Antibody substitutions at the interface with XisI

The target was the bacterial XisI protein: MGKMEKHKIIVTKVVKEIAQFGSTPFEGVETQIIIDQEHGHYLLYNSGWHNNHRNYGCYLHLQVKPDGKVWVQHDGTNLDIASELVNKGIPASDIVLEFQAPYKREFLKVAA

The starting antibody Fv, with VH and VL each numbered sequentially, was: VH: QVQLQESGPGLVKPSQTLSLTCSFSGFSLSTRGMVVGWIRQPSGKGLEWLAYIKQSDNTDYNPSLKSRLTISKDTSKNQVSLKITSVTAADTAVYFCARVRFRYFAYWGQGTLVTVSS VL: DIQMTQSTSSLSASVGDRVTITCRASQRISKGLAWYQQKPGKAVKLLIYYASKLQSGVPSRFSGSGSGTDYTLTISSLQQEDFATYFCQQSYNFHPTFGQGTKLEIK

All structures and binding effects described here came from a structure prediction model, and none was measured in a laboratory.

The first variant combined VH Asn58→Leu in CDR-H2 with VH Phe102→Asp in CDR-H3, and it ranked worse than the starting design. The model could not place either antibody reliably on the target, so contacts could not explain the difference. The starting design remained the parent, the best design so far and the basis for the next variant.

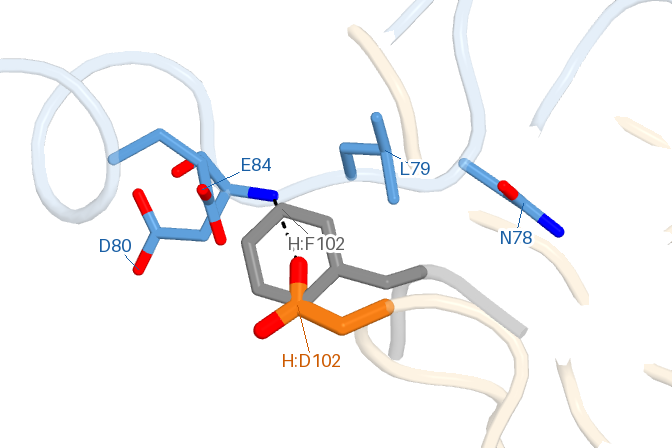
VH Phe102→Asp is shown near target Asn78, Leu79, Asp80 and Glu84, with the parent laid onto the variant's pose, the old side chain gray, the new one orange and target residues blue. Here and below, any dashes link polar atoms that lie close in one sampled model; a bond that most other predictions lack is treated as absent in the text.

VL Gly32→Tyr, in CDR-L1, made predicted binding far stronger. The antibody now took a well-defined position, in which the tyrosine hydrogen-bonded to the backbone of target Gln20. Glycine has no side chain to offer, so the reach of a ring with a polar tip probably helped anchor the loop. This variant became the parent.

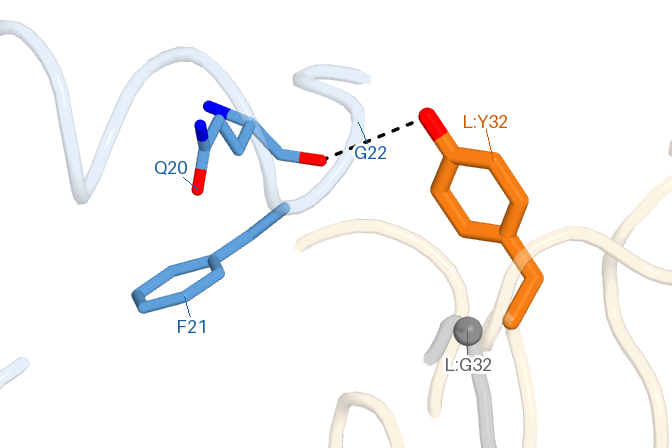
VL Gly32→Tyr is shown beside target Gln20, Phe21 and Gly22.

Pairing VH Asn58→Ser with VL Phe94→Ile, in CDR-L3, gave a variant that ranked far worse. In the parent, VH Asn58 lay against target Phe26 and His53 and hydrogen-bonded to target His50, while VL Phe94 rested on the target loop at Pro25, Phe26 and Glu27. The variant had no reliable placement. Either smaller side chain might have left a gap, but their effects could not be separated.

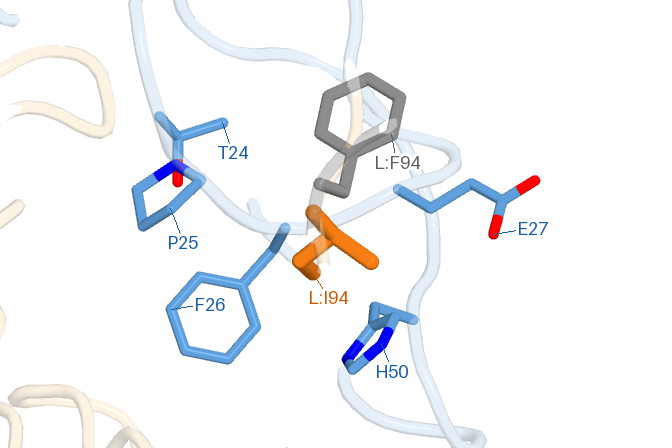
VL Phe94→Ile is overlaid on the parent's pose near target Pro25, Phe26 and Glu27.

With VH Asp57→Thr in CDR-H2 and VL Phe94→Lys, the design was far inferior by the score, and the model again settled on no clear binding position. VH Asp57 had only grazed target His53. That made the exchange of a well-packed ring for a flexible, charged lysine at VL 94 the likelier cause, though the pair did not prove it.

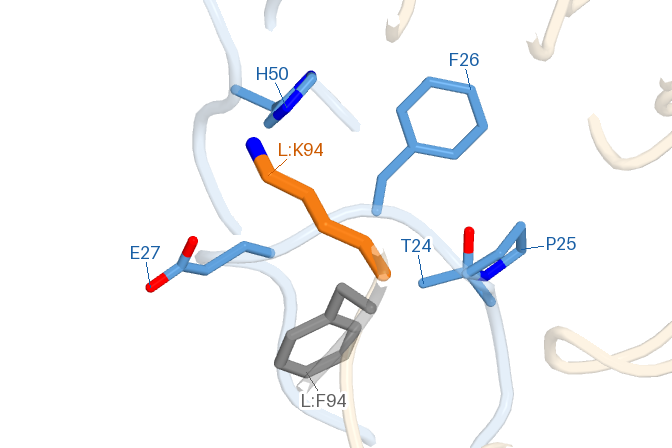
VL Phe94→Lys is overlaid on the parent's pose near target Pro25, Phe26 and Glu27.

The variant carrying VH Tyr104→Phe in CDR-H3 and VL Lys53→Pro in CDR-L2 outperformed the parent in silico. Both rings at VH 104 made only marginal contact with target Phe21. At VL 53, proline kept the lysine's packing against target Phe21 but gave up its salt bridge to target Glu17. These contacts did not explain the gain. Both substitutions were carried forward.

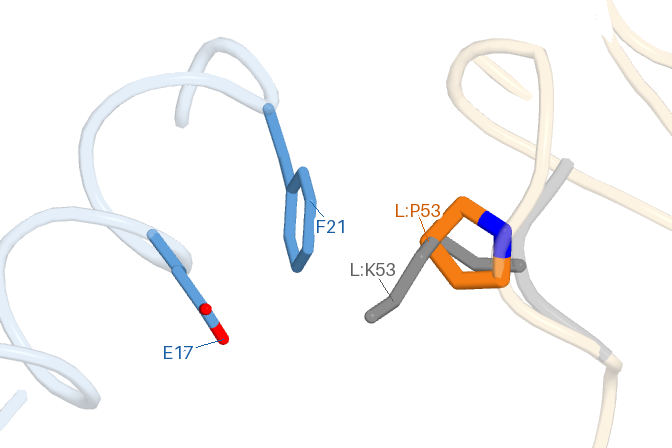
VL Lys53→Pro is shown with target Glu17 and Phe21.

VL Phe94→Arg, made alone, left the antibody far less likely to bind, by the model. The phenylalanine had covered target Pro25, Phe26 and Glu27, whereas the arginine variant could not be placed with confidence. A positive charge might have seemed a good match for that glutamate, but the neighboring proline and phenylalanine apparently needed an aromatic partner. This reading also fitted the earlier isoleucine and lysine variants.

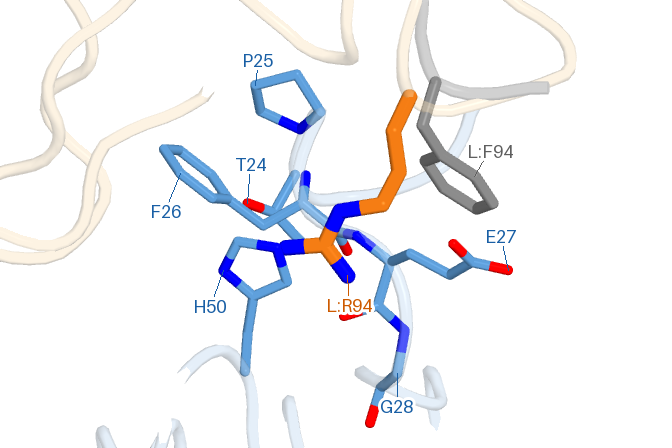
VL Phe94→Arg is overlaid on the parent's pose near target Pro25, Phe26, Glu27 and Gly28.

Two CDR-H2 substitutions, VH Ser56→Leu and VH Asn58→Phe, together made predicted binding far weaker. The serine had only brushed target His53, but the asparagine had fitted against target Phe26, His50 and His53, with a hydrogen bond to His50. No dependable pose emerged for the variant. Two bulkier hydrophobic groups may have suited this partly polar patch poorly.

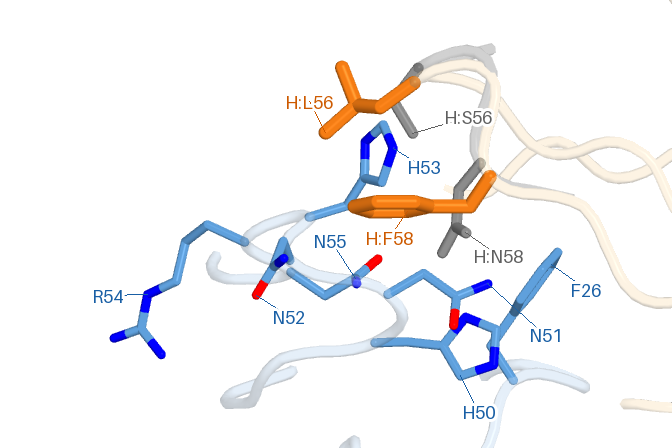
VH Ser56→Leu and Asn58→Phe are overlaid on the parent's pose near target Phe26, His50 and His53.

VH Ser56→Asp with VL Pro53→Lys was superior by the score and became the parent. Where serine had scarcely reached target His53, the aspartate packed against it and made a backbone hydrogen bond. The restored lysine lay against target Glu17 and Phe21 and formed salt bridges with target Glu17 and Glu84, though it also came near the like charge of target Lys88. Both sites gained contacts, so neither substitution could take sole credit.

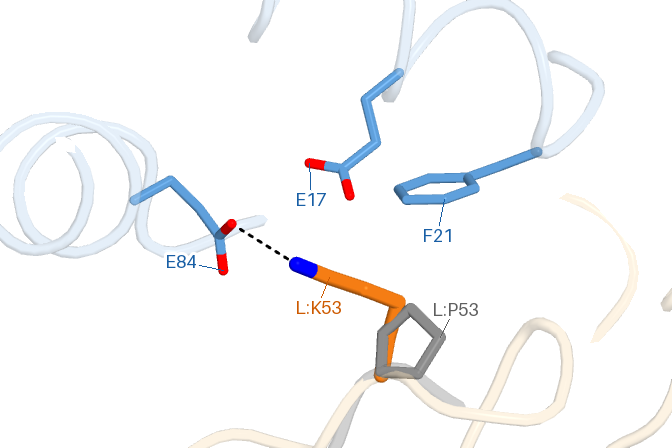
VL Pro53→Lys is shown with target Glu17, Phe21 and Glu84.

In CDR-H3, VH Arg101→Gly plus VH Arg103→Tyr ranked far worse. VH Arg101 had stretched along target Thr77, Asn78 and Leu79 and hydrogen-bonded to the Asn78 backbone, while glycine hardly touched that loop. VH 103 was peripheral with either side chain. New contacts arose from VH Arg32 and Met34, but CDR-H2 lost hydrogen bonds to target His50 and Asn51, suggesting a shift in how VH sat.

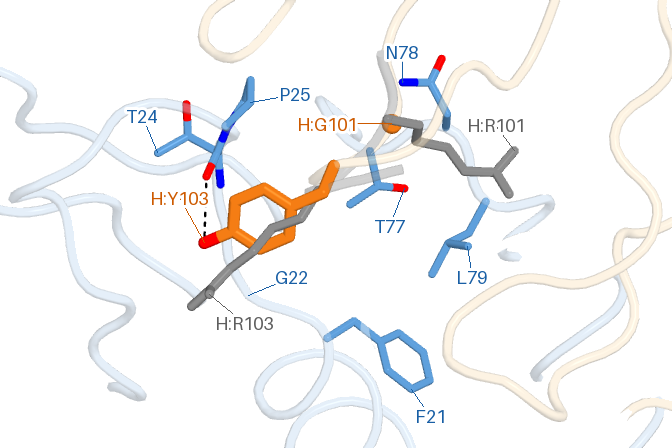
VH Arg101→Gly and Arg103→Tyr are shown with target Phe21, Pro25, Thr77, Asn78 and Leu79.

Combining VH Asn58→Leu with VH Phe102→Gly produced a variant that underperformed in silico by a wide margin. The leucine still packed against the target but lacked the asparagine's hydrogen bonds to target His50. VH Phe102 had nestled among target Ile18, Phe21, Gly22, Thr77 and Leu79, whereas glycine made only glancing contacts. Vacating that largely hydrophobic site was probably costly, and new hydrogen bonds from VH Asp56 and Val100 did not offset the combined losses.

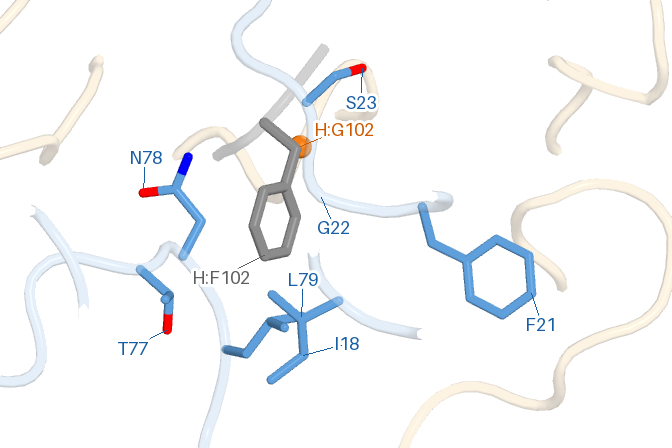
VH Phe102→Gly is shown among target Ile18, Phe21, Gly22, Thr77 and Leu79.

After VL Tyr32→Trp, predicted binding was weaker. Tryptophan kept the packing against target Phe21 and added contact with target Gly22, but the hydrogen bond to the target Gln20 backbone disappeared. A well-placed polar group seemed to be worth more here than a larger ring.

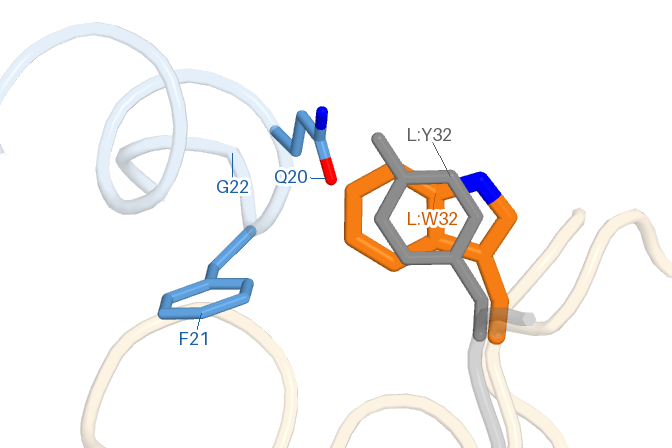
VL Tyr32→Trp is shown beside target Gln20, Phe21 and Gly22.

The CDR-H2 pair VH Tyr52→Met and VH Asp60→Ile was far inferior by the score. The tyrosine had contacted target Pro25 and Phe26, and methionine kept only Pro25. The aspartate had contacted target Phe26 and His50, and isoleucine kept only Phe26. VL Lys53 also lost its salt bridge to target Glu84. Hydrophobicity alone apparently could not replace the fit of the original pair.

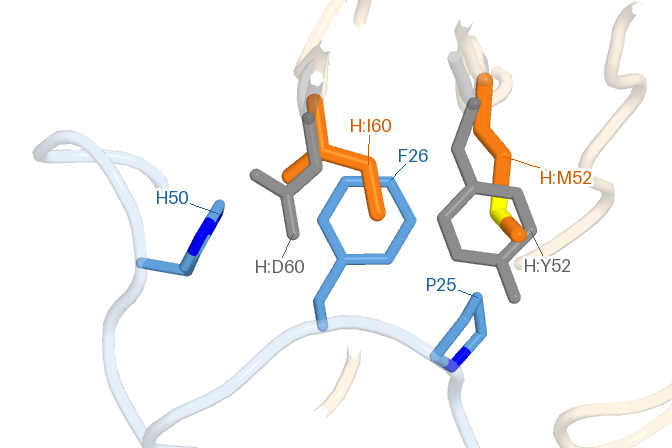
VH Tyr52→Met and Asp60→Ile are shown with target Pro25, Phe26 and His50.

On its own, VH Phe102→Arg made the design far less likely to bind, by the model. Arginine lay against target Gly22, Ser23 and Leu79 and hydrogen-bonded to the target Thr77 backbone, but it no longer packed with target Ile18 or Phe21. Nearby, VH Arg99 and Arg101 lost some packing too. The new hydrogen bond was seemingly a poor trade for a nonpolar ring in a hydrophobic site.

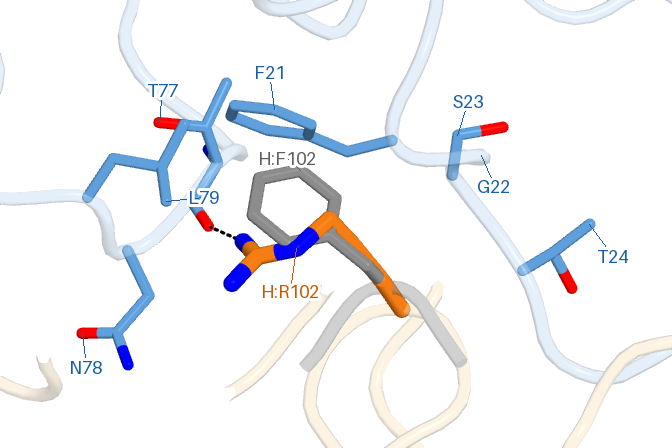
VH Phe102→Arg is shown with target Phe21, Gly22, Ser23, Thr77 and Leu79.

VH Asp56→Gln together with VH Arg99→Asn, in CDR-H3, ranked far worse. Glutamine retained the backbone hydrogen bond to target His53 but not the packing. The arginine had both touched and hydrogen-bonded to target Asn78, whereas the shorter asparagine found no lasting contact. VH Asn58 also exchanged its bond to the target His50 backbone for one to target Asn55. Which change mattered most was unclear.

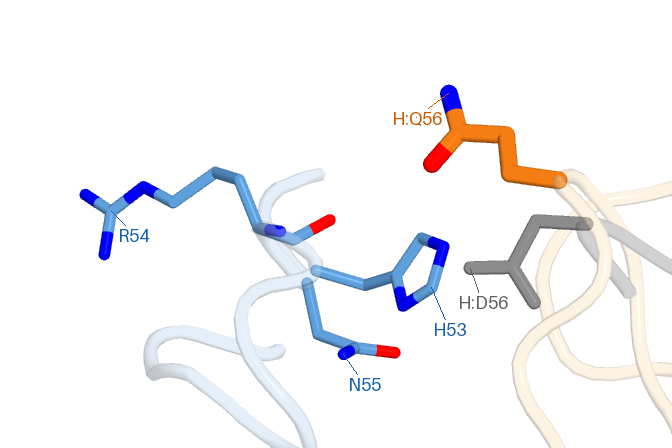
VH Asp56→Gln is shown beside target His53, Arg54 and Asn55.

The single substitution VH Arg101→Ser greatly weakened predicted binding. Serine only skimmed target Thr77 and Asn78, losing the arginine's packing along that loop and its bond to the Asn78 backbone. A new contact between VH Arg103 and target Pro25 did not compensate. In line with the earlier glycine variant, this position appeared to need a long side chain.

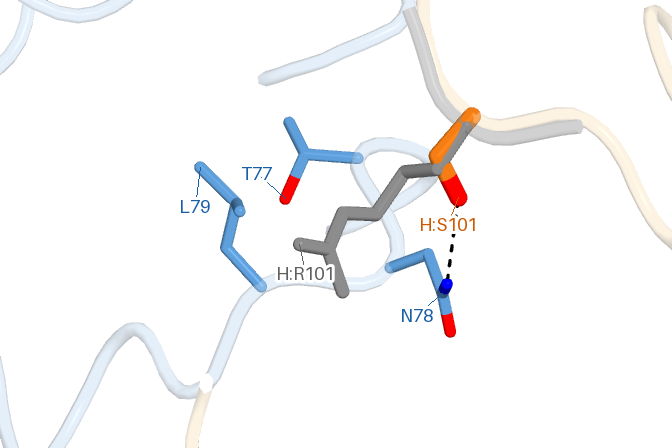
VH Arg101→Ser is shown with target Thr77, Asn78 and Leu79.

A variant with VH Asp60→Asn and VH Phe102→Gly underperformed heavily in silico. Asparagine, close to aspartate in shape, preserved the contacts with target Phe26 and His50. Glycine again gave up the ring's packing around target Ile18, Phe21 and Leu79 for faint contact with target Gly22 through Pro25, making it the more probable cause.

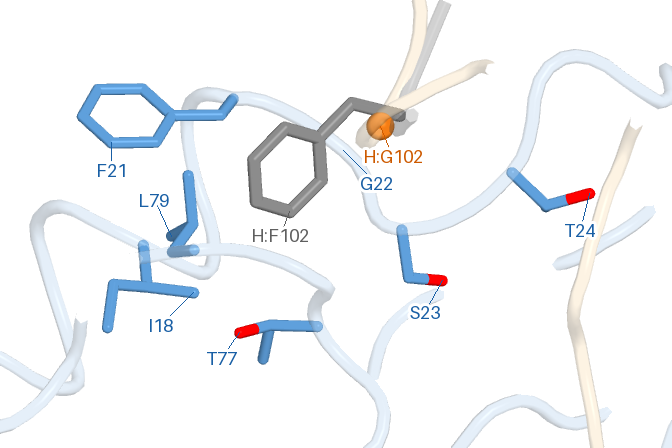
VH Phe102→Gly is shown with target Ile18, Phe21, Gly22, Thr77 and Leu79.

With VH Arg99→His, the ranking was essentially unchanged, and the parent was kept. Histidine only brushed target Asn78, where arginine had packed and made a hydrogen bond. That contact therefore seemed dispensable, hinting that the earlier loss with VH Gln56 and Asn99 arose from the glutamine, or from asparagine fitting less well than histidine.

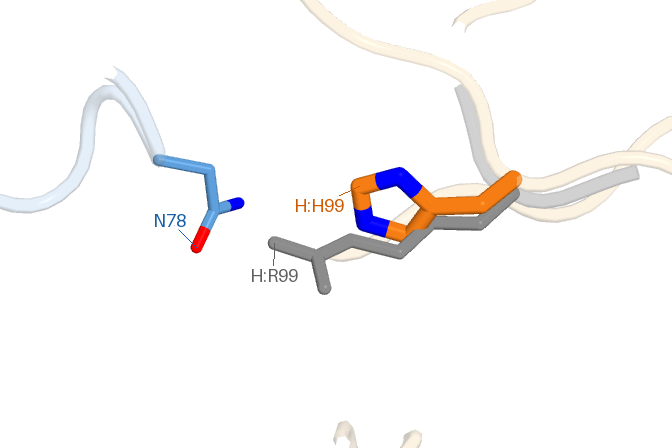
VH Arg99→His is shown beside target Asn78.

The best design overall carried VL Gly32→Tyr, VH Tyr104→Phe and VH Ser56→Asp, with VL 53 back at its original lysine, and it ranked far better than the start. Its sequence was: VH: QVQLQESGPGLVKPSQTLSLTCSFSGFSLSTRGMVVGWIRQPSGKGLEWLAYIKQDDNTDYNPSLKSRLTISKDTSKNQVSLKITSVTAADTAVYFCARVRFRFFAYWGQGTLVTVSS VL: DIQMTQSTSSLSASVGDRVTITCRASQRISKYLAWYQQKPGKAVKLLIYYASKLQSGVPSRFSGSGSGTDYTLTISSLQQEDFATYFCQQSYNFHPTFGQGTKLEIK

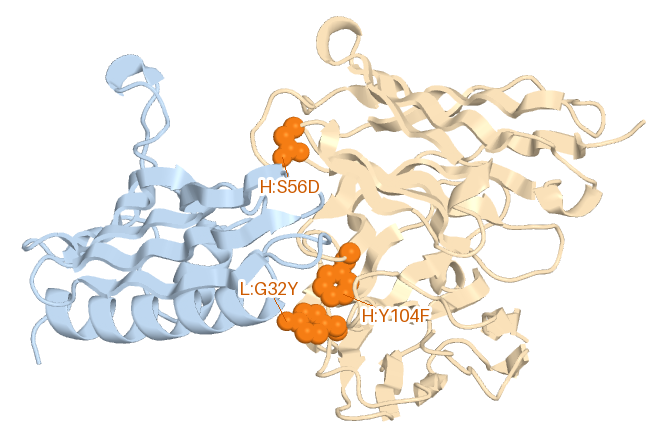
The whole final complex is shown with the target pale blue, the antibody pale orange and the side chains that differ from the start as orange spheres.

Against this target, the predictions favored aromatic side chains around two patches. At target Phe21, VH Phe102 reached across to target Ile18 and Leu79, while VL Tyr32 added a hydrogen bond to the target Gln20 backbone and ranked above both glycine and tryptophan. VL Tyr49 and Tyr50 also packed there but were never varied. At target Pro25 and Phe26, the favored partners were VL Phe94 and, on the evidence of a paired substitution only, VH Tyr52.

Around these rings, the predictions favored a long arginine at VH 101, lying along target Thr77 to Leu79. They also leaned toward compact polar residues at VH Asp56, Asn58 and Asp60, facing target His50 and His53, and accommodated VL Lys53 between target Glu17 and Glu84, although none of these positions was varied alone. VH 99 accepted arginine or histidine. The clearest changes to avoid, by the model, were putting a charged residue in place of VH Phe102 or VL Phe94, cutting VH 101 or 102 down to a small residue, and giving up the hydrogen bond at VL 32 for extra bulk.